Substitutions in an antibody Fv designed against a bacterial CsbD family protein

The site on this CsbD family protein is highly charged and offers little exposed hydrophobic surface. Its helices and connecting loops present a basic stretch followed by a run of carboxylates, and a binder must complement both while paying to strip them of water. Every structure here is computed, and every effect on binding is judged from those models rather than measured.

Target sequence: MNWDQIEGRWKQMRGHVKREWGRLTDDDLDEIEGQQEKLVGLVQEAYGVKREEADRQVRNWFDRL

Starting Fv: VH: DVQLVESGGGLVQPGGSRKLSCAASGFTFDGYRMHWVRQAPEMGLEWVAYINSNTGITYYGDTVKGRFTISRDNPKNTLFLQMTSLRSEDTAMYYCARHSTEGSPGPLFLLYWGQGTSVTVSS VL: NIMLTQSPSSLAVSAGERVTMSCKSTQSLVTINDGENFLAWYQQKPGQSPKLLIYWASNRNSGVPDRFTGSGSGTDFTLTINSVQPEDLAVYYCHQRKRRYTFGGGTKLEIK

Predicted starting complex, target first:
């Protein structure tokens, strides 16, 4: 699966994101709209981690799909 | 140092309009969701609106929806609140607010607040 | 809509006394997978802007004295001041951000 496919299926993918990162809210998920960079930025903010670590978490989650 | 400085308040007649500004400094403004929160005299806090970072998606409280417009000018590090059809119950101190510092193990909560600008709606 | 109800609306105590105040939510504020709650406490001293006191229900913000303790989960939350000081005169608001941004009505603390 690639990020274009996630963006196109965002309604279905929101639940997976929310289960992975429970600190993200429905308002946050509305903002992401399946865009990788927004997900990374919100994970960074919600978990207080550096950008590199948030990016690593998002890539690892993506690879498990 | 994060600073938020509101301006543009004052006396306005019912039915009138007013545009508030919030000048931001000390952070990368275009990376942060920004908020307006108000407080009527001797009353509690009421969330008014937010605007997310780069997408421009906005959300409004029920009491102001349709009358107020939140906007931002990222190159100028400025947040705005355009108020129209003002009523006496819109009389309040208006605060500009931002979430926690980027990268901090801080909260997704309103950490930084300005000093407020006062709006009085009176005949 | 998630509504927050605070009680009492006001109270007065002597310096050194222990104070508790309540915040109740109409919906659970718990996160799905890590047990955190989308609940914060703010302190507003007379003539000042609100200050973030407690975030994620129980974490003290930087510079907040350890006499302030947040507790609770789900729908019921408590702010405790173990030994009230004169400078604690303020209104205390709870705040949720699970859905939108809602404040409680506040608890006004006065020192006798």
């Amino acid at each position: 699966m690639n990020w274009d496919q996630i963006e196109g299926r965002w309604k279905q993918m929101r639940g997976h994101v929310k289960r992975e990162w429970g600190r993200l809210t429905d308002d946050d998920l509305d903002e992401i709209e399946g865009q990788q960079e927004k997900l990374v930025g919100l994970v960074q903010e919600a978990y207080g981690v550096k950008r590199e670590e948030a990016d690593r978490q998002v890539r690892n989650w993506f690879d498990r799909l | 140092d994060v600073q938020l400085v509101e301006s543009g308040g004052g006396l306005v007649q019912p039915g009138g309009s007013r545009k508030l500004s919030c000048a931001a400094s000390g952070f990368t403004f275009d990376g942060y969701r920004m908020h307006w929160v108000r407080q009527a005299p001797e009353m509690g806090l009421e969330w008014v609106a937010y605007i997310n970072s780069n997408t421009g998606i906005t959300y409004y409280g029920d009491t102001v929806k349709g009358r107020f417009t939140i906007s931002r000018d990222n190159p100028k590090n400025t947040l705005f609140l355009q108020m129209t059809s003002l009523r006496s119950e819109d009389t309040a101190m208006y605060y500009c607010a931002r979430h926690s510092t980027e990268g901090s193990p801080g909260p997704l909560f309103l950490l930084y607040w300005g000093q407020g600008t006062s709006v009085t709606v009176s005949s | 809509n998630i509504m927050l109800t605070q009680s009492p609306s006001s109270l007065a105590v002597s310096a050194g006394e222990r104070v508790t105040m309540s915040c109740k939510s109409t919906q659970s504020l718990v996160t799905i997978n890590d047990g955190e709650n989308f609940l914060a406490w703010y302190q507003q001293k007379p003539g000042q802007s609100p200050k973030l006191l407690i975030y994620w229900a129980s974490n003290r913000n930087s510079g907040v004295p350890d006499r302030f303790t947040g507790s609770g989960s789900g729908t019921d939350f408590t702010l405790t001041i173990n030994s009230v000081q004169p400078e604690d005169l303020a209104v205390y608001y709870c705040h949720q951000r699970k859905r939108r941004y809602t404040f409680g009505g506040g608890t006004k603390l006065e020192i006798k």

Binder residues are marked HC (heavy chain) or LC (light chain), and unmarked residues belong to the target. Numbering is sequential along each chain.

In the starting model, LC Asp34 and LC Glu36 form salt bridges with Arg23, against which LC Phe38 and LC Trp56 also lie. LC Arg99 and LC Arg100 pair with Asp27, LC Arg97 with Asp28, and HC Arg33 with Asp28 and Glu31. HC Leu108 covers Glu45 and Ala46. Each round is compared with the parent, the best design so far.

(1) For the variant with HC Gly103→Gln and HC Leu108→Asn, predicted binding is essentially unchanged. In CDR-H3, HC Asn108 trades the leucine's packing against Glu45 and Ala46 for a hydrogen bond to the Ala46 backbone, while HC Thr101 comes to rest on Glu45. HC Gln103 only grazes Tyr47, as the glycine did Gln44. The new contacts may offset those lost. The parent is kept.

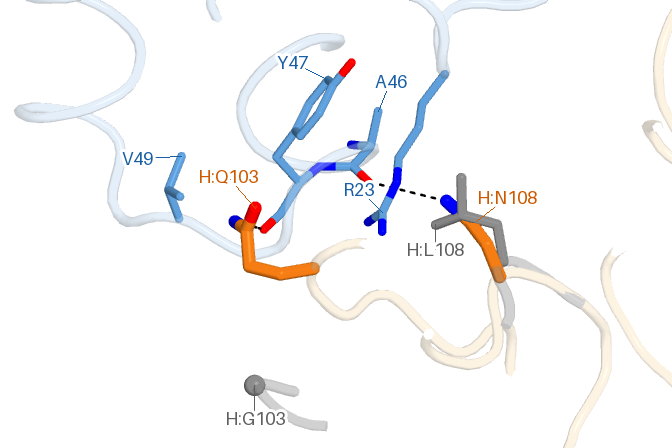
HC Leu108→Asn and HC Gly103→Gln near Ala46 and Tyr47, with the old binder laid onto the new pose; old side chains are gray, new ones orange and target residues blue. Only one of the repeated predictions is pictured each time, with dashes for its possible hydrogen bonds; the text goes by what most predictions agree on, which may be fewer bonds.

(2) After LC Thr31→Asp and LC Arg99→Ala, the modelled interface is plausibly far less stable. In the parent, LC Thr31 of CDR-L1 lies against Gly22 and Arg23, and LC Arg99 of CDR-L3 pairs with Asp27. The variant cannot be placed reliably, so its contacts are unknown. Alanine cannot form the salt bridge, and both substitutions make the binder more negative near an acidic run, but either could be responsible. Neither is retained.

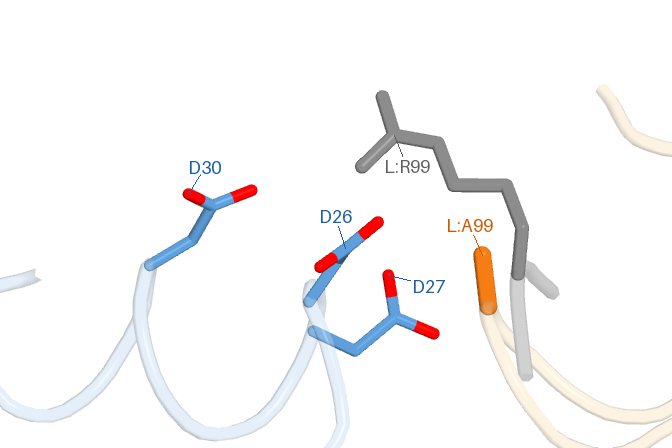
LC Arg99→Ala, shown with Asp26, Asp27 and Asp30.

(3) With LC Thr31→Leu and LC Phe38→Tyr, recognition of the target is predicted to be poorer. The original CDR-L1 residues both meet Arg23, with LC Phe38 also touching Thr25. Again no trustworthy binding geometry emerges. Both replacements are larger and might crowd this target loop, though that is conjecture. The parent stands.

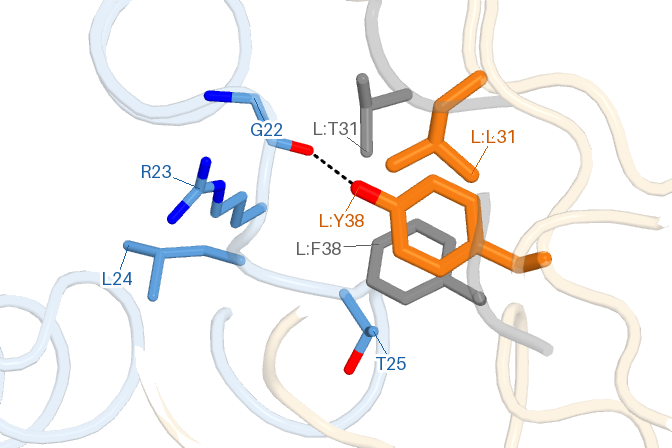
LC Phe38→Tyr and LC Thr31→Leu beside Gly22, Arg23 and Thr25.

(4) Applying HC Gly103→Gln and HC Pro105→Tyr yields a binder computed to be about equivalent to the parent. HC Gln103 finds no lasting partner, and HC Tyr105 merely brushes Tyr47, where the proline brushed Gly48. Elsewhere, HC Arg33 exchanges Glu31 for Glu45, HC Tyr59 hydrogen-bonds to the Asp27 backbone, and LC Lys98 approaches the like-charged Lys18. The added bulk in CDR-H3 appears to go largely unused and is not adopted.

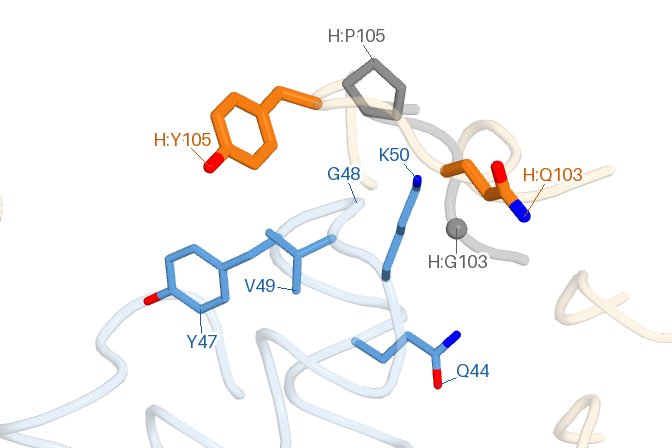
HC Pro105→Tyr and HC Gly103→Gln near Gln44, Tyr47 and Gly48.

(5) The binder with HC Pro105→Gln and LC Lys98→His is a predicted hit comparable to the parent. The pose shifts, leaving HC Gln105 in glancing contact with Arg23 instead of Gly48. LC His98 forms a backbone-to-backbone hydrogen bond with Asp26, which the lysine only skimmed, although such a bond needs no particular side chain. HC Arg33 gains Glu45 and HC Ile57 meets Lys38. These contacts bring no net benefit, and the parent remains.

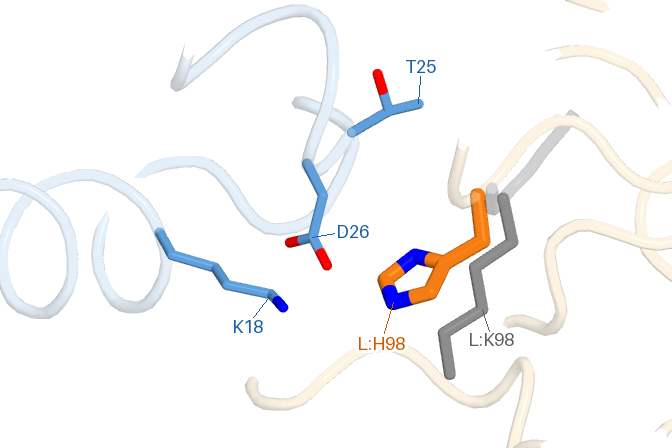
LC Lys98→His with Lys18, Thr25 and Asp26.

(6) For the variant with HC Tyr59→Ser and HC Glu102→Ile, the target is predicted to bind about as well as before. The serine gives up the tyrosine's marginal contact with Asp30 in CDR-H2. The isoleucine rests on Gly48, whereas the glutamate had no consistent partner. Both changes seem peripheral in this pose, and neither is carried forward.

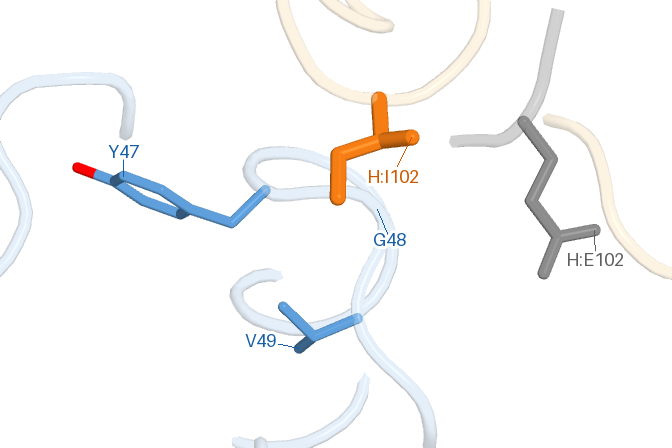
HC Glu102→Ile near Tyr47, Gly48 and Val49, with the old binder laid onto the new pose.

(7) After HC Asn52→Leu and LC Phe38→Leu, the computed interface is plausibly less stable. The parent sets HC Asn52 of CDR-H2 against Glu31, and the LC Phe38 ring against Arg23 and Thr25. The variant's placement is too uncertain to read. Leucine offers neither an amide for a carboxylate nor a flat face for an arginine, so either loss could matter. The parent is kept.

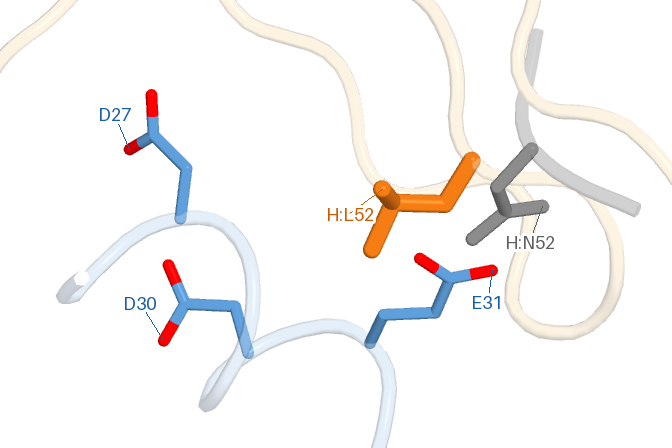
HC Asn52→Leu, shown with Asp27, Asp30 and Glu31.

(8) With HC Ile57→Phe and HC Gly106→Pro, predicted recognition of the target is far better. In CDR-H2, the isoleucine hardly reached Asp30, but the phenylalanine lies across Glu31 and Glu33. In CDR-H3, the glycine only skirted Glu45, but the proline sits against Tyr47. HC Thr55 now hydrogen-bonds to Glu31, and HC Asn54 meets Gly41. HC Arg33 also switches from Glu31 to Glu45, a move that brought no net gain in round 4.

A broad ring can cover the methylene groups of glutamates, while proline suits an aromatic partner and may stiffen its loop. Their separate contributions are unresolved. This variant becomes the parent.

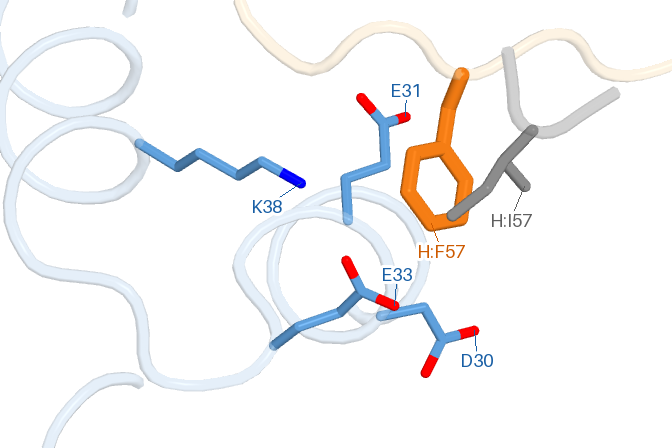
HC Ile57→Phe with Asp30, Glu31, Glu33 and Lys38.

(9) Introducing HC Asn54→Ile and LC Asn33→Asp yields a binder modelled as roughly equal to the new parent. HC Ile54 extends the asparagine's contact with Gly41 to Leu42 and Glu45. LC Asp33 loses the hydrogen bond to the Arg19 backbone and stays only loosely near Arg19 and Glu20, and the salt bridge between LC Glu36 and Arg23 disappears. A gain in packing may be cancelled by these polar losses. The pair is set aside.

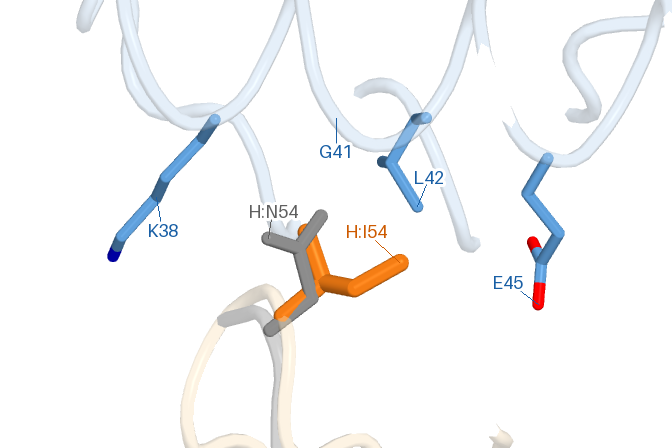
HC Asn54→Ile beside Gly41, Leu42 and Glu45.

(10) The binder with HC Phe57→Leu and LC Phe38→Asp is a weaker predicted hit than the parent. HC Leu57 keeps Glu31 but exchanges Glu33 for Lys38. LC Asp38 abandons Arg23 and Thr25, despite a charge that might have suited the arginine. HC Asn52 and HC Thr55 lose their hydrogen bonds to Glu31. New contacts, including HC Pro106 and LC Arg97 with Arg23 and HC Ser53 with Glu45, apparently do not compensate. Both phenylalanines stay.

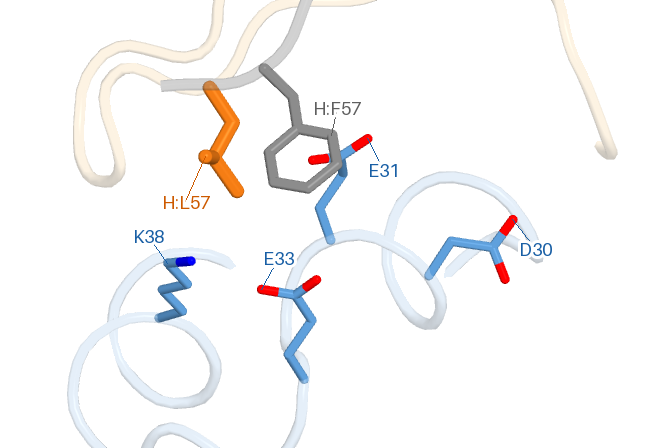
HC Phe57→Leu with Glu31, Glu33 and Lys38.

(11) For the variant with HC Asn52→Ile and HC Pro106→Arg, predicted binding is far worse. The isoleucine cannot reproduce the hydrogen bond that HC Asn52 makes to Glu31 in this parent, and has only slight contact with Glu31 and Leu42. HC Tyr50 loses its bond to Glu31 too, and LC Lys98 nears Lys18. HC Arg106 keeps Tyr47 while adding Gly48 and a hydrogen bond to the Glu45 backbone. The contacts point to poorer support for Glu31, though losing the proline may also cost. The parent stands.

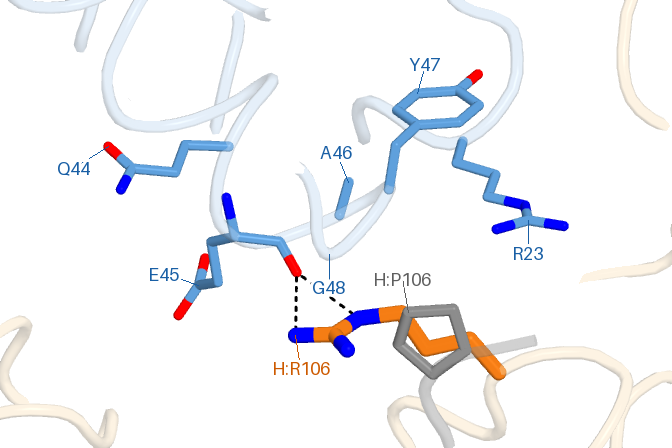
HC Pro106→Arg near Glu45, Tyr47 and Gly48.

(12) After HC Arg33→His and LC Asp34→Tyr, the predicted interface is plausibly much less stable. HC Arg33 of CDR-H1 bridges Asp28 and Glu45, whereas the shorter, mostly neutral histidine reaches only Glu45, by hydrogen bonding and packing. LC Tyr34 makes no persistent contact, where the aspartate lightly touched Gly22 and Tyr47. HC Thr55 also releases Glu31, and HC Asn54 leaves Gly41. The missing positive charge is the likelier cause, although it is not tested alone. Neither substitution is retained.

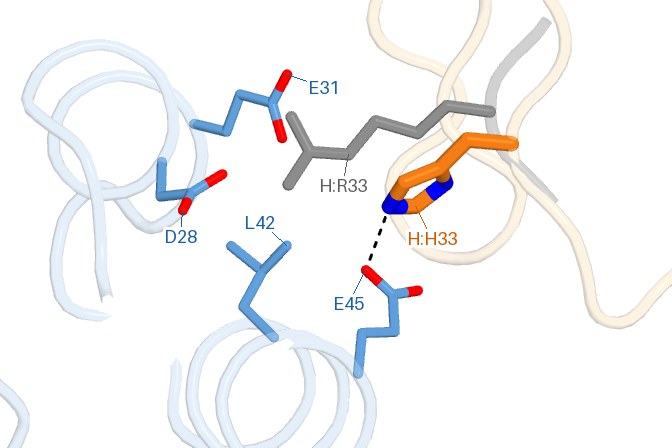
HC Arg33→His among Asp28, Glu31, Leu42 and Glu45.

(13) With HC Thr55→Arg and HC Pro106→Leu, recognition of the target is predicted to remain intact. The leucine takes over the proline's contact with Tyr47, suggesting that proline is not essential there. The arginine forfeits the threonine's hydrogen bonds and packing across Glu31, Lys38 and Leu42. HC Phe57 gains Asp30, but HC Asn54, HC Tyr59 and HC Leu108 all lose packing. The contacts do not explain why so little is lost overall. The parent remains.

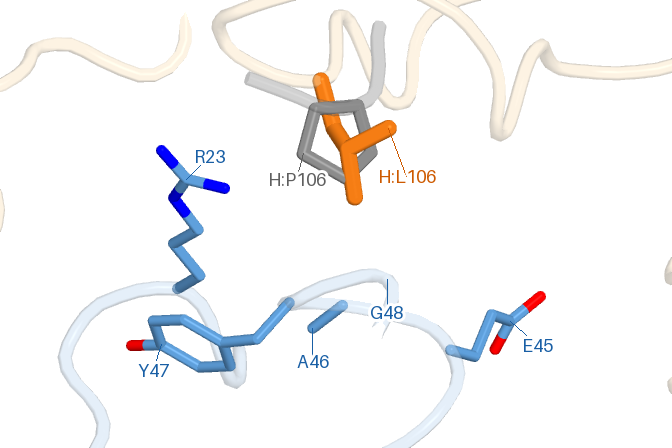
HC Pro106→Leu with Arg23, Ala46 and Tyr47.

(14) Combining HC Asn52→Pro and HC Thr101→Val yields a looser predicted binder. The valine lies against Glu45 much as the similarly shaped threonine did. The proline touches Glu31 but cannot donate a hydrogen bond, and HC Thr55 detaches from that glutamate as well. HC Asn54 leaves Gly41, while HC Phe57 gains Asp30. As in rounds 7 and 11, a decline accompanies a nonpolar residue at HC position 52, which suggests that the amide matters. The parent is kept.

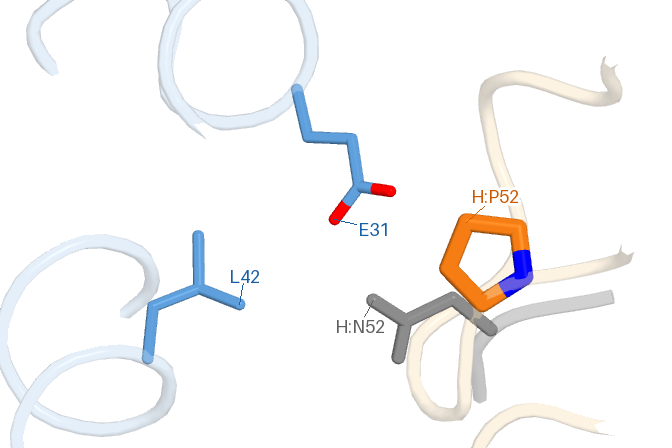
HC Asn52→Pro beside Glu31 and Leu42.

(15) The binder with HC Asn54→Ile and LC Ile32→Tyr is a stronger predicted hit than the parent. HC Ile54 again spreads from Gly41 onto Leu42 and Glu45, a patch suited to a branched aliphatic side chain. In CDR-L1, the tyrosine lies against Arg19, whereas the isoleucine met Lys18, and aromatic rings often pair well with arginine. Since HC Ile54 makes the same contacts in round 9 without net gain, the difference may reflect the tyrosine, the retention of LC Asn33, or both. Both substitutions are adopted.

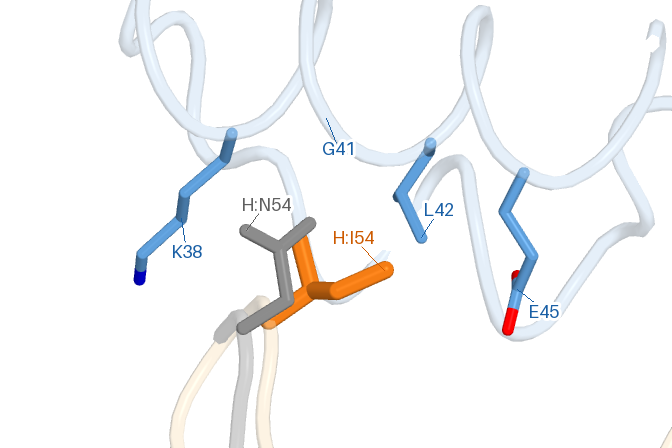
HC Asn54→Ile with Lys38, Gly41, Leu42 and Glu45.

The round 15 variant is the best design overall. It carries HC Asn54→Ile, HC Ile57→Phe, HC Gly106→Pro and LC Ile32→Tyr, and its confidently modelled interface is predicted to bind far better than that of the starting Fv.

Final Fv: VH: DVQLVESGGGLVQPGGSRKLSCAASGFTFDGYRMHWVRQAPEMGLEWVAYINSITGFTYYGDTVKGRFTISRDNPKNTLFLQMTSLRSEDTAMYYCARHSTEGSPPPLFLLYWGQGTSVTVSS VL: NIMLTQSPSSLAVSAGERVTMSCKSTQSLVTYNDGENFLAWYQQKPGQSPKLLIYWASNRNSGVPDRFTGSGSGTDFTLTINSVQPEDLAVYYCHQRKRRYTFGGGTKLEIK

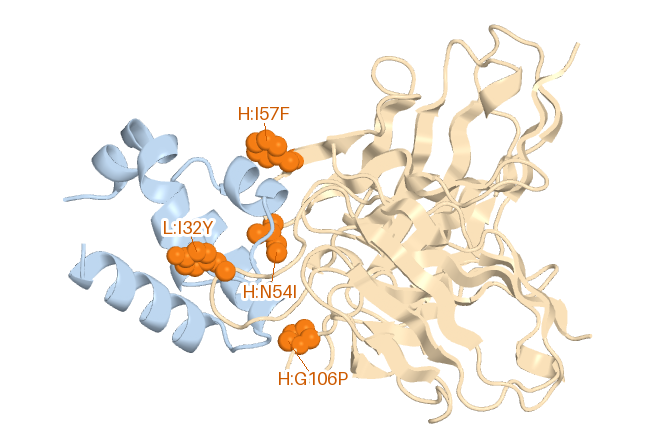
The final complex, with the target pale blue, the binder pale orange and side chains that differ from the start as orange spheres.

Because substitutions come in pairs, the preferences at single positions are inferences. On the acidic face, the predictions favor arginine at HC 33 for Asp28 and Glu45, and at LC 99 and LC 100 for Asp30 and Asp27. They favor hydrogen-bond donors around Glu31, especially HC Asn52, supported by HC Tyr50 and the more replaceable HC Thr55. On the basic face, they favor LC Phe38 and LC Trp56 against Arg23, with LC Asp34 as its counter-charge, the small LC Thr31 at Gly22, and LC Asn33 bonding to the nearby backbone.

The predicted gains come with packing added around this polar framework: aromatic rings at HC 57 over Glu31 and Glu33 and at LC 32 against Arg19, a branched aliphatic residue at HC 54 on Gly41 and Leu42, and a nonpolar residue at HC 106 against Tyr47. The changes tried at HC 102, HC 103 and HC 105 bring no net benefit. The predictions disfavor variants that make HC 52 nonpolar, replace LC Thr31 or LC Phe38, or remove the charge of HC Arg33 or LC Arg99.